# Reading a minibinder's interface with an acyl-ACP thioesterase

An arginine stands on a loop of the target, the acyl-ACP thioesterase from Phaeodactylibacter, where the first and second helices of a 69-residue minibinder both meet it. It offers a charged tip to pair with and a hydrocarbon stem to lean on.

Target sequence: MVDTDLLYTQDYRVRAYEIDAQQRMTVPALSRLMQEAALQNVIQIGMSYWDLEPHHISWVLTRQQIEVKRLPDLNEPIRIHTYPAGFLRAFALRDFWVETQEGEPIAQSASTWLLMDTRTRRMANPPDFVLAFNERMPPREQCLPRISGQLEKLKATDYQEDYTVHWHDLDFNQHLNNTLYIQWMLDPVPAAVLAERQLAFLDIEYRAEGQLADALQSEVQEIEPGAYCHRIFRPADGKVLANAYTRWQY

Starting binder: MLTFDEYLQAFAQADSPEDNFLILAIVEFLDRNPDASSENIERIFSMGFRILDGKADEDDLYDLLKELQ

Computed backbone of the complex, before any changes:
């Protein structure tokens, strides 16, 4: 439990459209729950898209780690918590905790965000009214460890899938939804791994935004048993959109 | 010689948004190494500007950061 008045908590039940064929919540669905909770939190505290739009700035997710102890089952009651977790210079930190209603840990996630100037598409300095929230955020020692370190980059392709960005893949910023990057990164993992193991850890960095009609490749390399490097790549201009690392158990 | 904040401001105004992950890497390192010397701060940002000029790459930055830990 963190010491802040900026905490958002939501009771939730795993929905029928959030599960895989084994009736467990998927990691992409878990990331969607986190993204929604973050949206509701920033709306509640006054740092939403609509509060920032007049200032020509918008939140952009740059890095996220998700640790999973177990994926909850269809219709299981769960609780998600989220809060702003400080600043690292111009970067904003946000933590997520997911637990059973009895308080047993399900998952946790640290994330790093920046403000982008929507007219120039460059990083913006947070304005004073955004920075003022820092004094209300929880003490650093109560927050999740900060993400650090370079992701191991994909060096060879063991598995691959191709995608086209369609209208319904876009978020309200008209870019490919960040949670679809996760889904598309996991799809090429062999079906036996998807069926027989559980993702325990995901570390993802977002480098460029996907656009409507983009042709993208999801590439996966097994770097050791149960561990993979991932890349979302756009062949047309040679741009890497995202990189990730996953570790699986069982 | 520029201050840390002057370097950071100049780097954050770079032409390319993909350079934001370089800024994040530098900020993370300096946060974990608050006693870094002025000389080492200058080396780090000098490497960053070399990357923006196309004369170095991301791996060069991470190699330098490992050396300075």
């Amino acid at each position: 439990m963190v010491d802040t008045d900026l905490l958002y908590t939501q009771d939730y039940r795993v929905r029928a459209y959030e599960i895989d064929a084994q009736q467990r919540m998927t990691v992409p669905a878990l990331s969607r729950l986190m993204q929604e909770a973050a949206l509701q939190n920033v709306i509640q505290i006054g740092m939403s898209y609509w509060d920032l739009e007049p200032h020509h700035i918008s939140w952009v997710l740059t890095r996220q780690q998700i640790e999973v102890k177990r994926l909850p089952d269809l219709n299981e009651p769960i609780r998600i918590h989220t809060y702003p977790a400080g600043f690292l210079r111009a970067f904003a930190l946000r933590d997520f905790w997911v637990e059973t209603q009895e308080g047993e840990p399900i998952a946790q996630s640290a994330s790093t965000w920046l403000l982008m100037d929507t007219r120039t598409r460059r990083m913006a300095n947070p304005p004073d009214f955004v920075l003022a929230f820092n004094e209300r955020m929880p003490p650093r020692e109560q927050c999740l460890p900060r993400i650090s370190g370079q992701l191991e980059k994909l060096k060879a392709t063991d598995y691959q899938e191709d995608y086209t960005v369609h209208w319904h893949d876009l978020d309200f910023n008209q870019h490919l939804n960040n949670t679809l990057y996760i889904q598309w990164m996991l799809d090429p993992v062999p079906a036996a791994v998807l069926a027989e193991r559980q993702l325990a850890f995901l570390d993802i960095e977002y480098r460029a935004e996907g656009q409507l009609a983009d042709a993208l490749q999801s590439e996966v390399q097994e770097i050791e048993p149960g561990a993979y490097c991932h890349r979302i790549f756009r062949p047309a201009d040679g741009k890497v959109l995202a990189n990730a690392y996953t570790r699986w158990q069982y | 010689m520029l201050t840390f904040d002057e370097y950071l401001q100049a780097f954050a105004q770079a032409d390319s948004p993909e350079d934001n992950f370089l800024i994040l890497a530098i900020v993370e390192f300096l946060d974990r190494n608050p006693d870094a010397s002025s000389e080492n701060i200058e080396r780090i940002f000098s490497m960053g500007f070399r990357i923006l000029d196309g004369k170095a790459d991301e791996d060069d930055l991470y190699d330098l950061l490992k050396e300075l830990q």

Every structure here is computed, and every effect reflects a model's assessment of the interface rather than a measurement. Each variant is built on and compared with the template, the best design so far. Mutated residues always belong to the binder, and their contact partners to the target.

## The first two helices

What happens with Asp5Trp + Glu18Gln + Val27Arg + Glu28Gln? Asp5 forms a salt bridge with that arginine, Arg89, and Glu18 with Lys239; Val27 rests against Leu88 and Arg89, and Glu28 against Leu88 and Ser148.

The variant is expected to be a far weaker binder and cannot be placed reliably on the target. Removing salt bridges and bringing a positive charge toward Arg89 could both contribute, but no mutation is isolated.

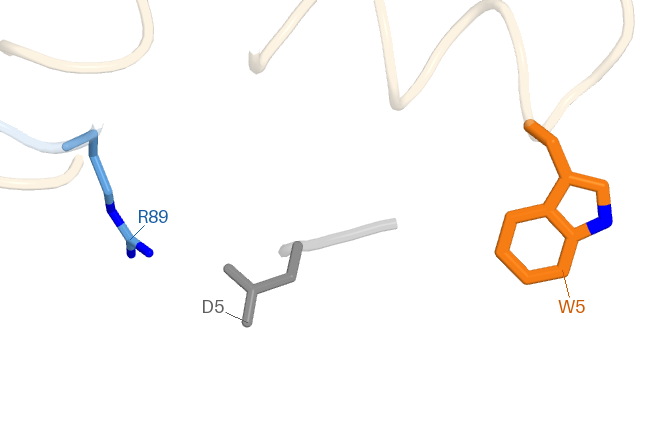
Asp5Trp is overlaid on the template's pose near target Arg89, with the old side chain gray, the new one orange and the target blue. Each close-up shows one of several predicted models, with close polar atoms joined by dashes; the description keeps to bonds found in a majority of the models.

What about Ala14Lys, in helix 1, where alanine only grazes Arg122?

It is predicted to be neutral, so the template stays. Lysine also merely brushes Arg122, which suggests a peripheral position, although binder Ala12 now meets Met123.

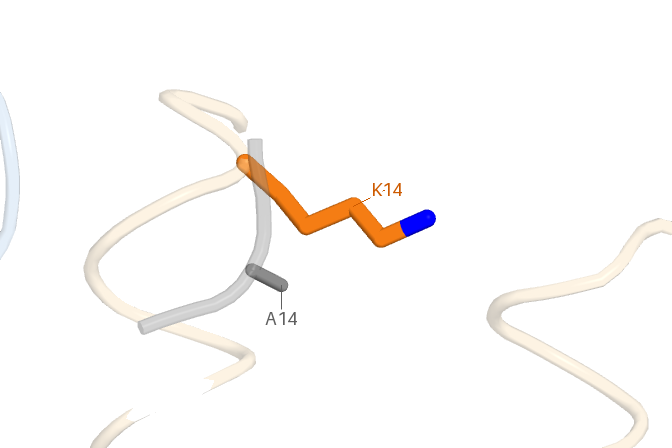
Ala14Lys is shown with no target residue near enough to draw.

## Around target Arg207

How does Phe4Tyr + Glu18Asp + Phe21Ser + Glu58Arg fare? Phe4 leans on Arg89, Glu18 pairs with Lys239, and Phe21 lies against Arg207. In helix 4, Glu58 pairs with Lys153 and Arg207 and hydrogen-bonds to Gln150.

Predicted binding is essentially unchanged. Tyr4 keeps Arg89, Asp18 adds a salt bridge to Arg121, and Ser21 touches Glu205. Arg58 pairs with Glu205 but sits against the like-charged Arg207. Gains and losses may cancel, and none of these mutations is kept.

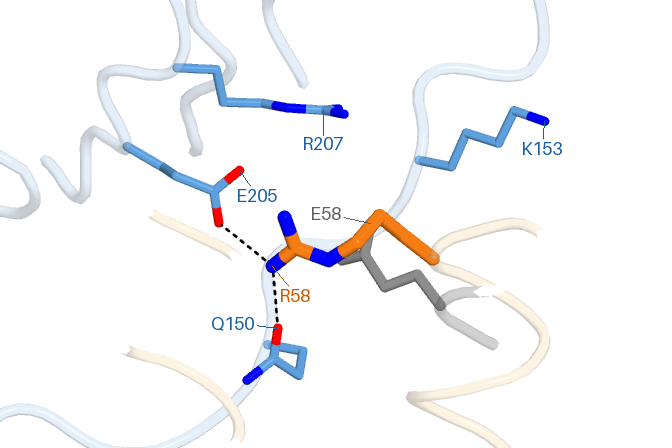
Glu58Arg is shown among target Gln150, Lys153, Glu205 and Arg207.

What does Phe21Tyr do, adding a hydroxyl to the helix 2 ring that lies against Arg207?

This mutation is predicted to improve binding and enters the template. Tyr21 retains Arg207 and also reaches Glu205, while binder Glu58 loses its hydrogen bond to Gln150. A ring with a polar tip plausibly suits this charged surface.

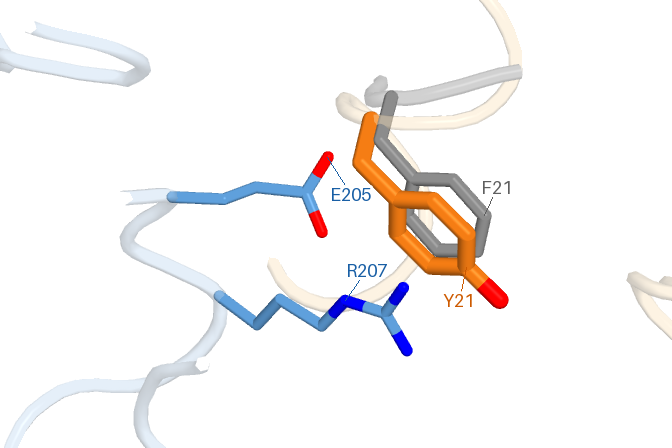
Phe21Tyr is shown beside target Glu205 and Arg207.

## Along helices 1 and 2

And Ala12Met, at a helix 1 position where alanine hardly reaches Arg122?

It is expected to help greatly, and it is carried forward. Met12 settles against Met123 and Ala124; elsewhere, binder Gln9 gains a hydrogen bond to Asn125 and binder Val27 meets Phe91. The long, flexible side chain probably covers nonpolar surface beyond alanine's reach.

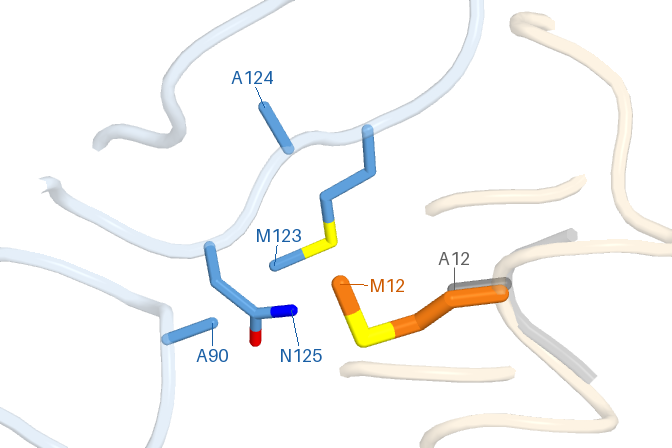
Ala12Met is shown with target Ala90, Met123, Ala124 and Asn125.

What follows from Ala14Ser + Glu28Arg + Asp31Arg + Arg32Glu? Ala14 skims Arg122 and Glu28 touches Ser148. Asp31 rests on Leu88 and pairs with Arg146, a charge that binder Arg32 also approaches.

The combination is predicted to be strongly deleterious, leaving no dependable pose to inspect. Replacing acids with arginines near Arg146 may create more repulsion than Arg32Glu relieves.

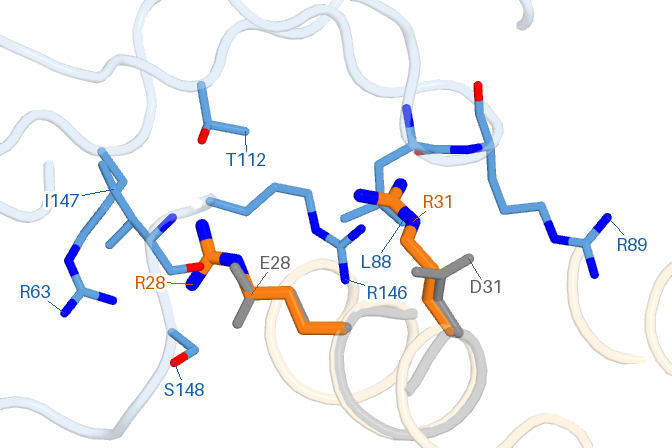
Glu28Arg and Asp31Arg are overlaid on the template's pose near target Leu88, Arg146 and Ser148.

Where does Met12Leu + Ala14Glu + Asn20Trp + Tyr21Ser lead? Met12 covers Met123 and Ala124, Ala14 grazes Arg122, Asn20 touches Leu114, and Tyr21 spans Glu205 and Arg207.

A much weaker binder is expected. Leu12 keeps only Met123, Glu14 stays marginal, and Ser21 touches Glu205 and hydrogen-bonds to Arg207. Trp20 spreads over Val60, Leu114, Met116, Arg122 and Met123, while binder Pro17 loses Met116 and Arg121. Tryptophan may crowd that loop aside, and undoing the earlier gains at 12 and 21 may also be costly.

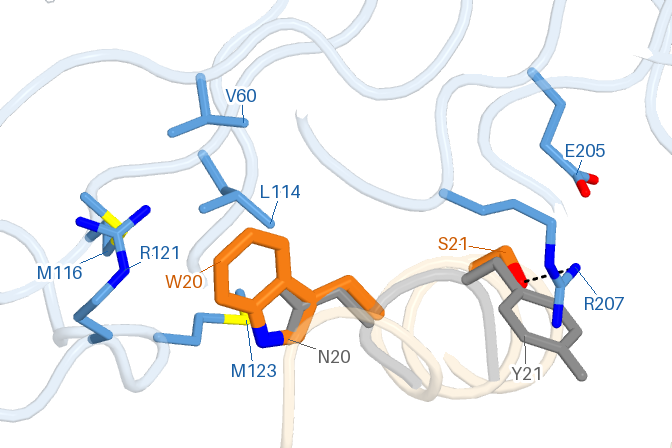
Asn20Trp and Tyr21Ser are shown with target residues including Leu114, Met116, Glu205 and Arg207.

How does Asp5Phe compare, placing a ring where aspartate pairs with Arg89?

It is predicted to impair binding severely. Phe5 finds no lasting partner, although binder Glu18 picks up Ala208. Because this mutation stands alone, the lost salt bridge is the likely cause, consistent with the earlier variant containing Asp5Trp.

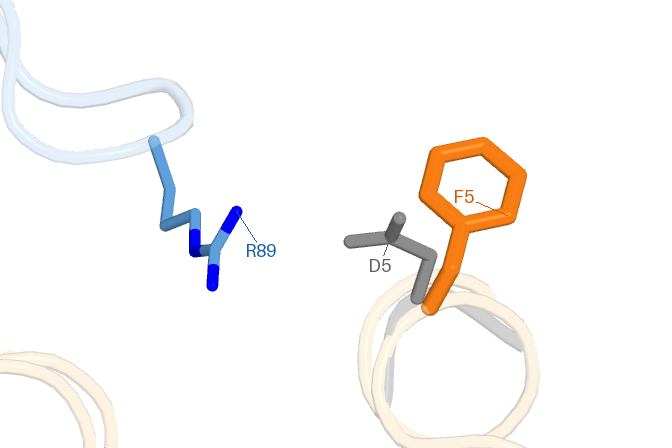
Asp5Phe is shown next to target Arg89.

## Helix 2 and the loop before it

What comes of Pro17Val + Ile23Ala + Glu28Gln + Gly48Ala? Pro17, in the loop, contacts Met116 and Arg121. Ile23 sits on Phe91 and Met123, Glu28 touches Ser148, and Gly48, in helix 3, has no regular partner.

The set is predicted to be neutral and is not adopted. Val17 contacts Val60, Met116 and Met123, and its backbone hydrogen-bonds to that of Arg121. Ala23 keeps isoleucine's partners, Gln28 bonds to the Ile147 backbone, and Ala48 remains unengaged. Binder Asn20 loses Leu114, so the rearrangement may be an even trade.

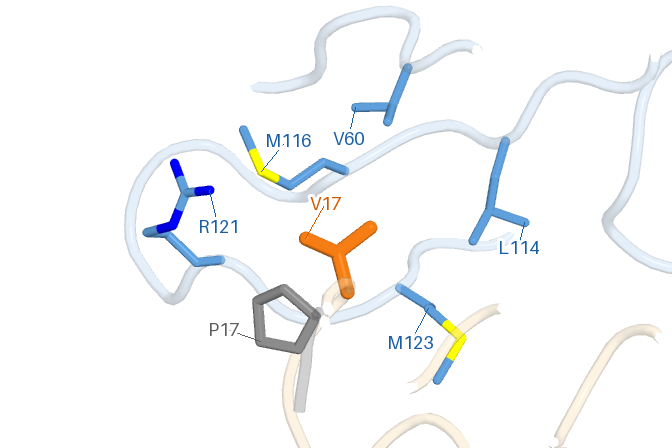
Pro17Val is shown with target Val60, Leu114, Met116, Arg121 and Met123.

Leu30, in helix 2, has no persistent target contact, so what does Leu30Tyr bring?

Little change in binding is expected, and the template keeps leucine. Tyr30 does reach Arg89, but another contact with this already well-covered residue may add little.

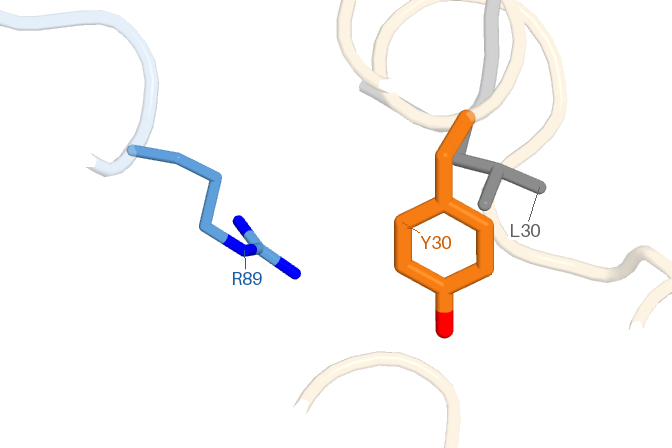
Leu30Tyr is shown beside target Arg89.

What of Val27Gly, one turn away, where valine nestles against Leu88, Arg89 and Phe91?

This is expected to hurt badly. Glycine scarcely reaches Leu88 and Arg89, and binder Asp5 and Leu8 both lose Arg89. Valine probably seats both helices around the arginine, and glycine's flexibility may also destabilize helix 2.

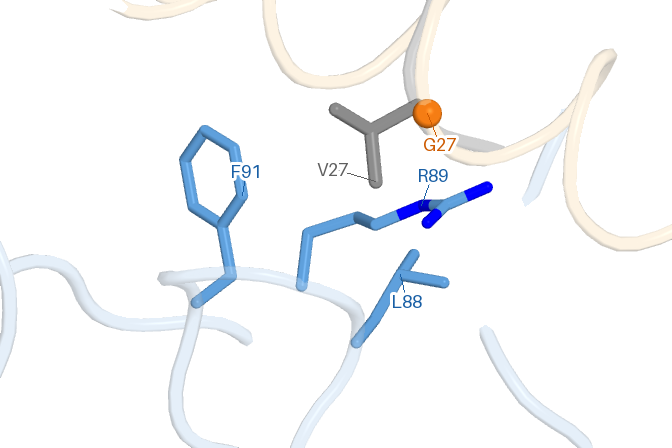
Val27Gly is shown with target Leu88, Arg89 and Phe91.

How does Pro17Val behave alone, replacing the proline against Met116 and Arg121?

The prediction is neutral, leaving the template as it is. Val17 keeps both partners, adds Leu114 and again bonds to the Arg121 backbone. Valine has the amide hydrogen that proline lacks, but lost loop rigidity may offset that bond.

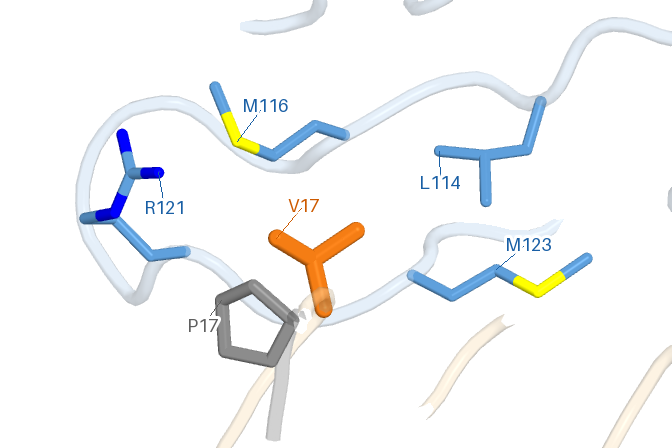
Pro17Val is shown with target Leu114, Met116, Arg121 and Met123.

What should we expect from Met12Glu + Pro17Tyr + Tyr21Trp + Glu58Asp? Met12 lies on Met123 and Ala124, Pro17 on Met116 and Arg121, and Tyr21 on Glu205 and Arg207, while Glu58 pairs with Arg207.

Together they are predicted to impair binding. Tyr17 makes broad contact, including hydrogen bonds to Glu209 and the Arg121 backbone. Trp21 keeps tyrosine's partners, and Asp58 pairs with Lys153 and Arg207. Glu12, however, only skims Ala90, Met123 and Asn125. A charge at this largely nonpolar spot is a plausible cause, though it is not tested alone.

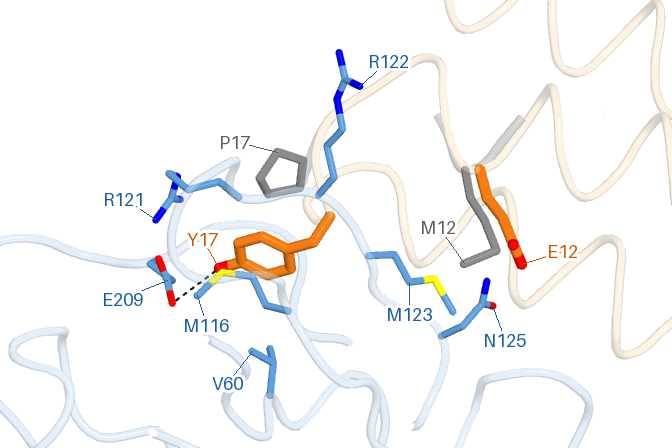
Pro17Tyr and Met12Glu are shown with target residues including Met116, Arg121, Met123 and Glu209.

And Ala14Arg + Asp15Gly + Pro17Val + Ile23Ala? Ala14 brushes Arg122, with which Asp15 makes a backbone hydrogen bond. Pro17 meets Met116 and Arg121, and Ile23 meets Phe91 and Met123.

This variant is predicted to be beneficial and becomes the template. Arg14 has no stable partner, and Gly15 only grazes Arg122 and Met123. Val17 contacts Val60 and Met116 and bonds to the Arg121 backbone, while Ala23 keeps Phe91 and Met123. Binder Phe11 gains Met123, and binder Met12 gains Ala90. Similar contacts appear in the neutral variant sharing Val17 and Ala23, so they do not explain the gain, and credit stays with the whole set.

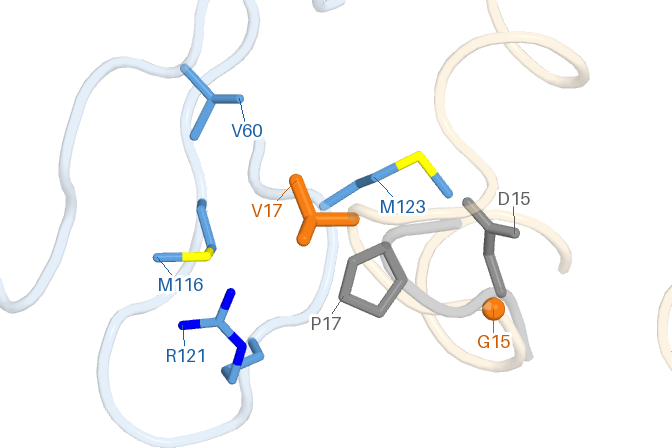
Pro17Val and Asp15Gly are shown with target Val60, Met116, Arg121 and Met123.

What does Asn20Gly do, now that asparagine touches target Thr62 and hydrogen-bonds to the Tyr206 backbone?

It is expected neither to help nor to hurt, and Asn20 stays. Glycine makes only glancing contacts, and binder Ala23 loses Met123, which suggests that these interactions contribute little.

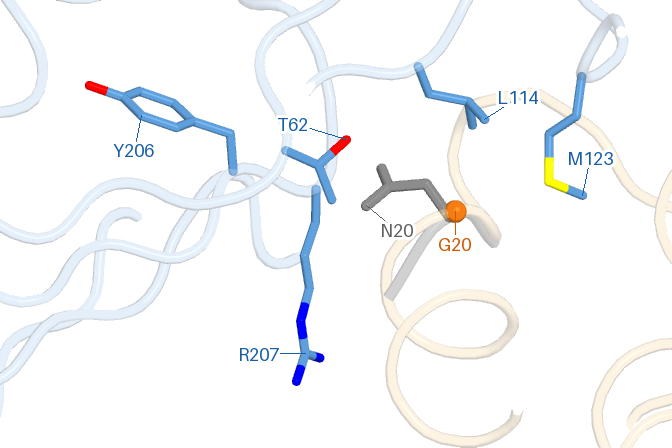
Asn20Gly is shown with target Thr62, Leu114, Met123, Tyr206 and Arg207.

## The whole interface

The best design carries Ala12Met + Ala14Arg + Asp15Gly + Pro17Val + Phe21Tyr + Ile23Ala and is expected to be a far stronger binder than the start.

Final binder: MLTFDEYLQAFMQRGSVEDNYLALAIVEFLDRNPDASSENIERIFSMGFRILDGKADEDDLYDLLKELQ

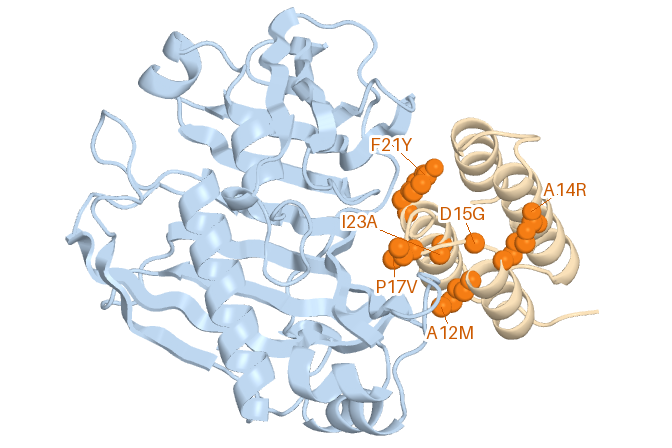
The final complex shows the target in pale blue and the binder in pale orange, with side chains that differ from the start as orange spheres.

What does this target want? The predictions favor an aspartate at binder position 5 to pair with target Arg89, and a compact hydrophobic residue such as valine at 27 against Leu88, Arg89 and Phe91. They also favor methionine at 12, reaching Met123 and Ala124, and tyrosine at 21, across Glu205 and Arg207. The mutations at 14, 15, 17 and 23 are supported only as a group.

The predictions argue against a ring at 5 or glycine at 27. Less certainly, since the evidence comes from combinations, they disfavor a charge at 12, tryptophan at 20, and arginines at 27, 28 and 31. Extra contacts alone, as at 17 and 30, need not improve predicted binding.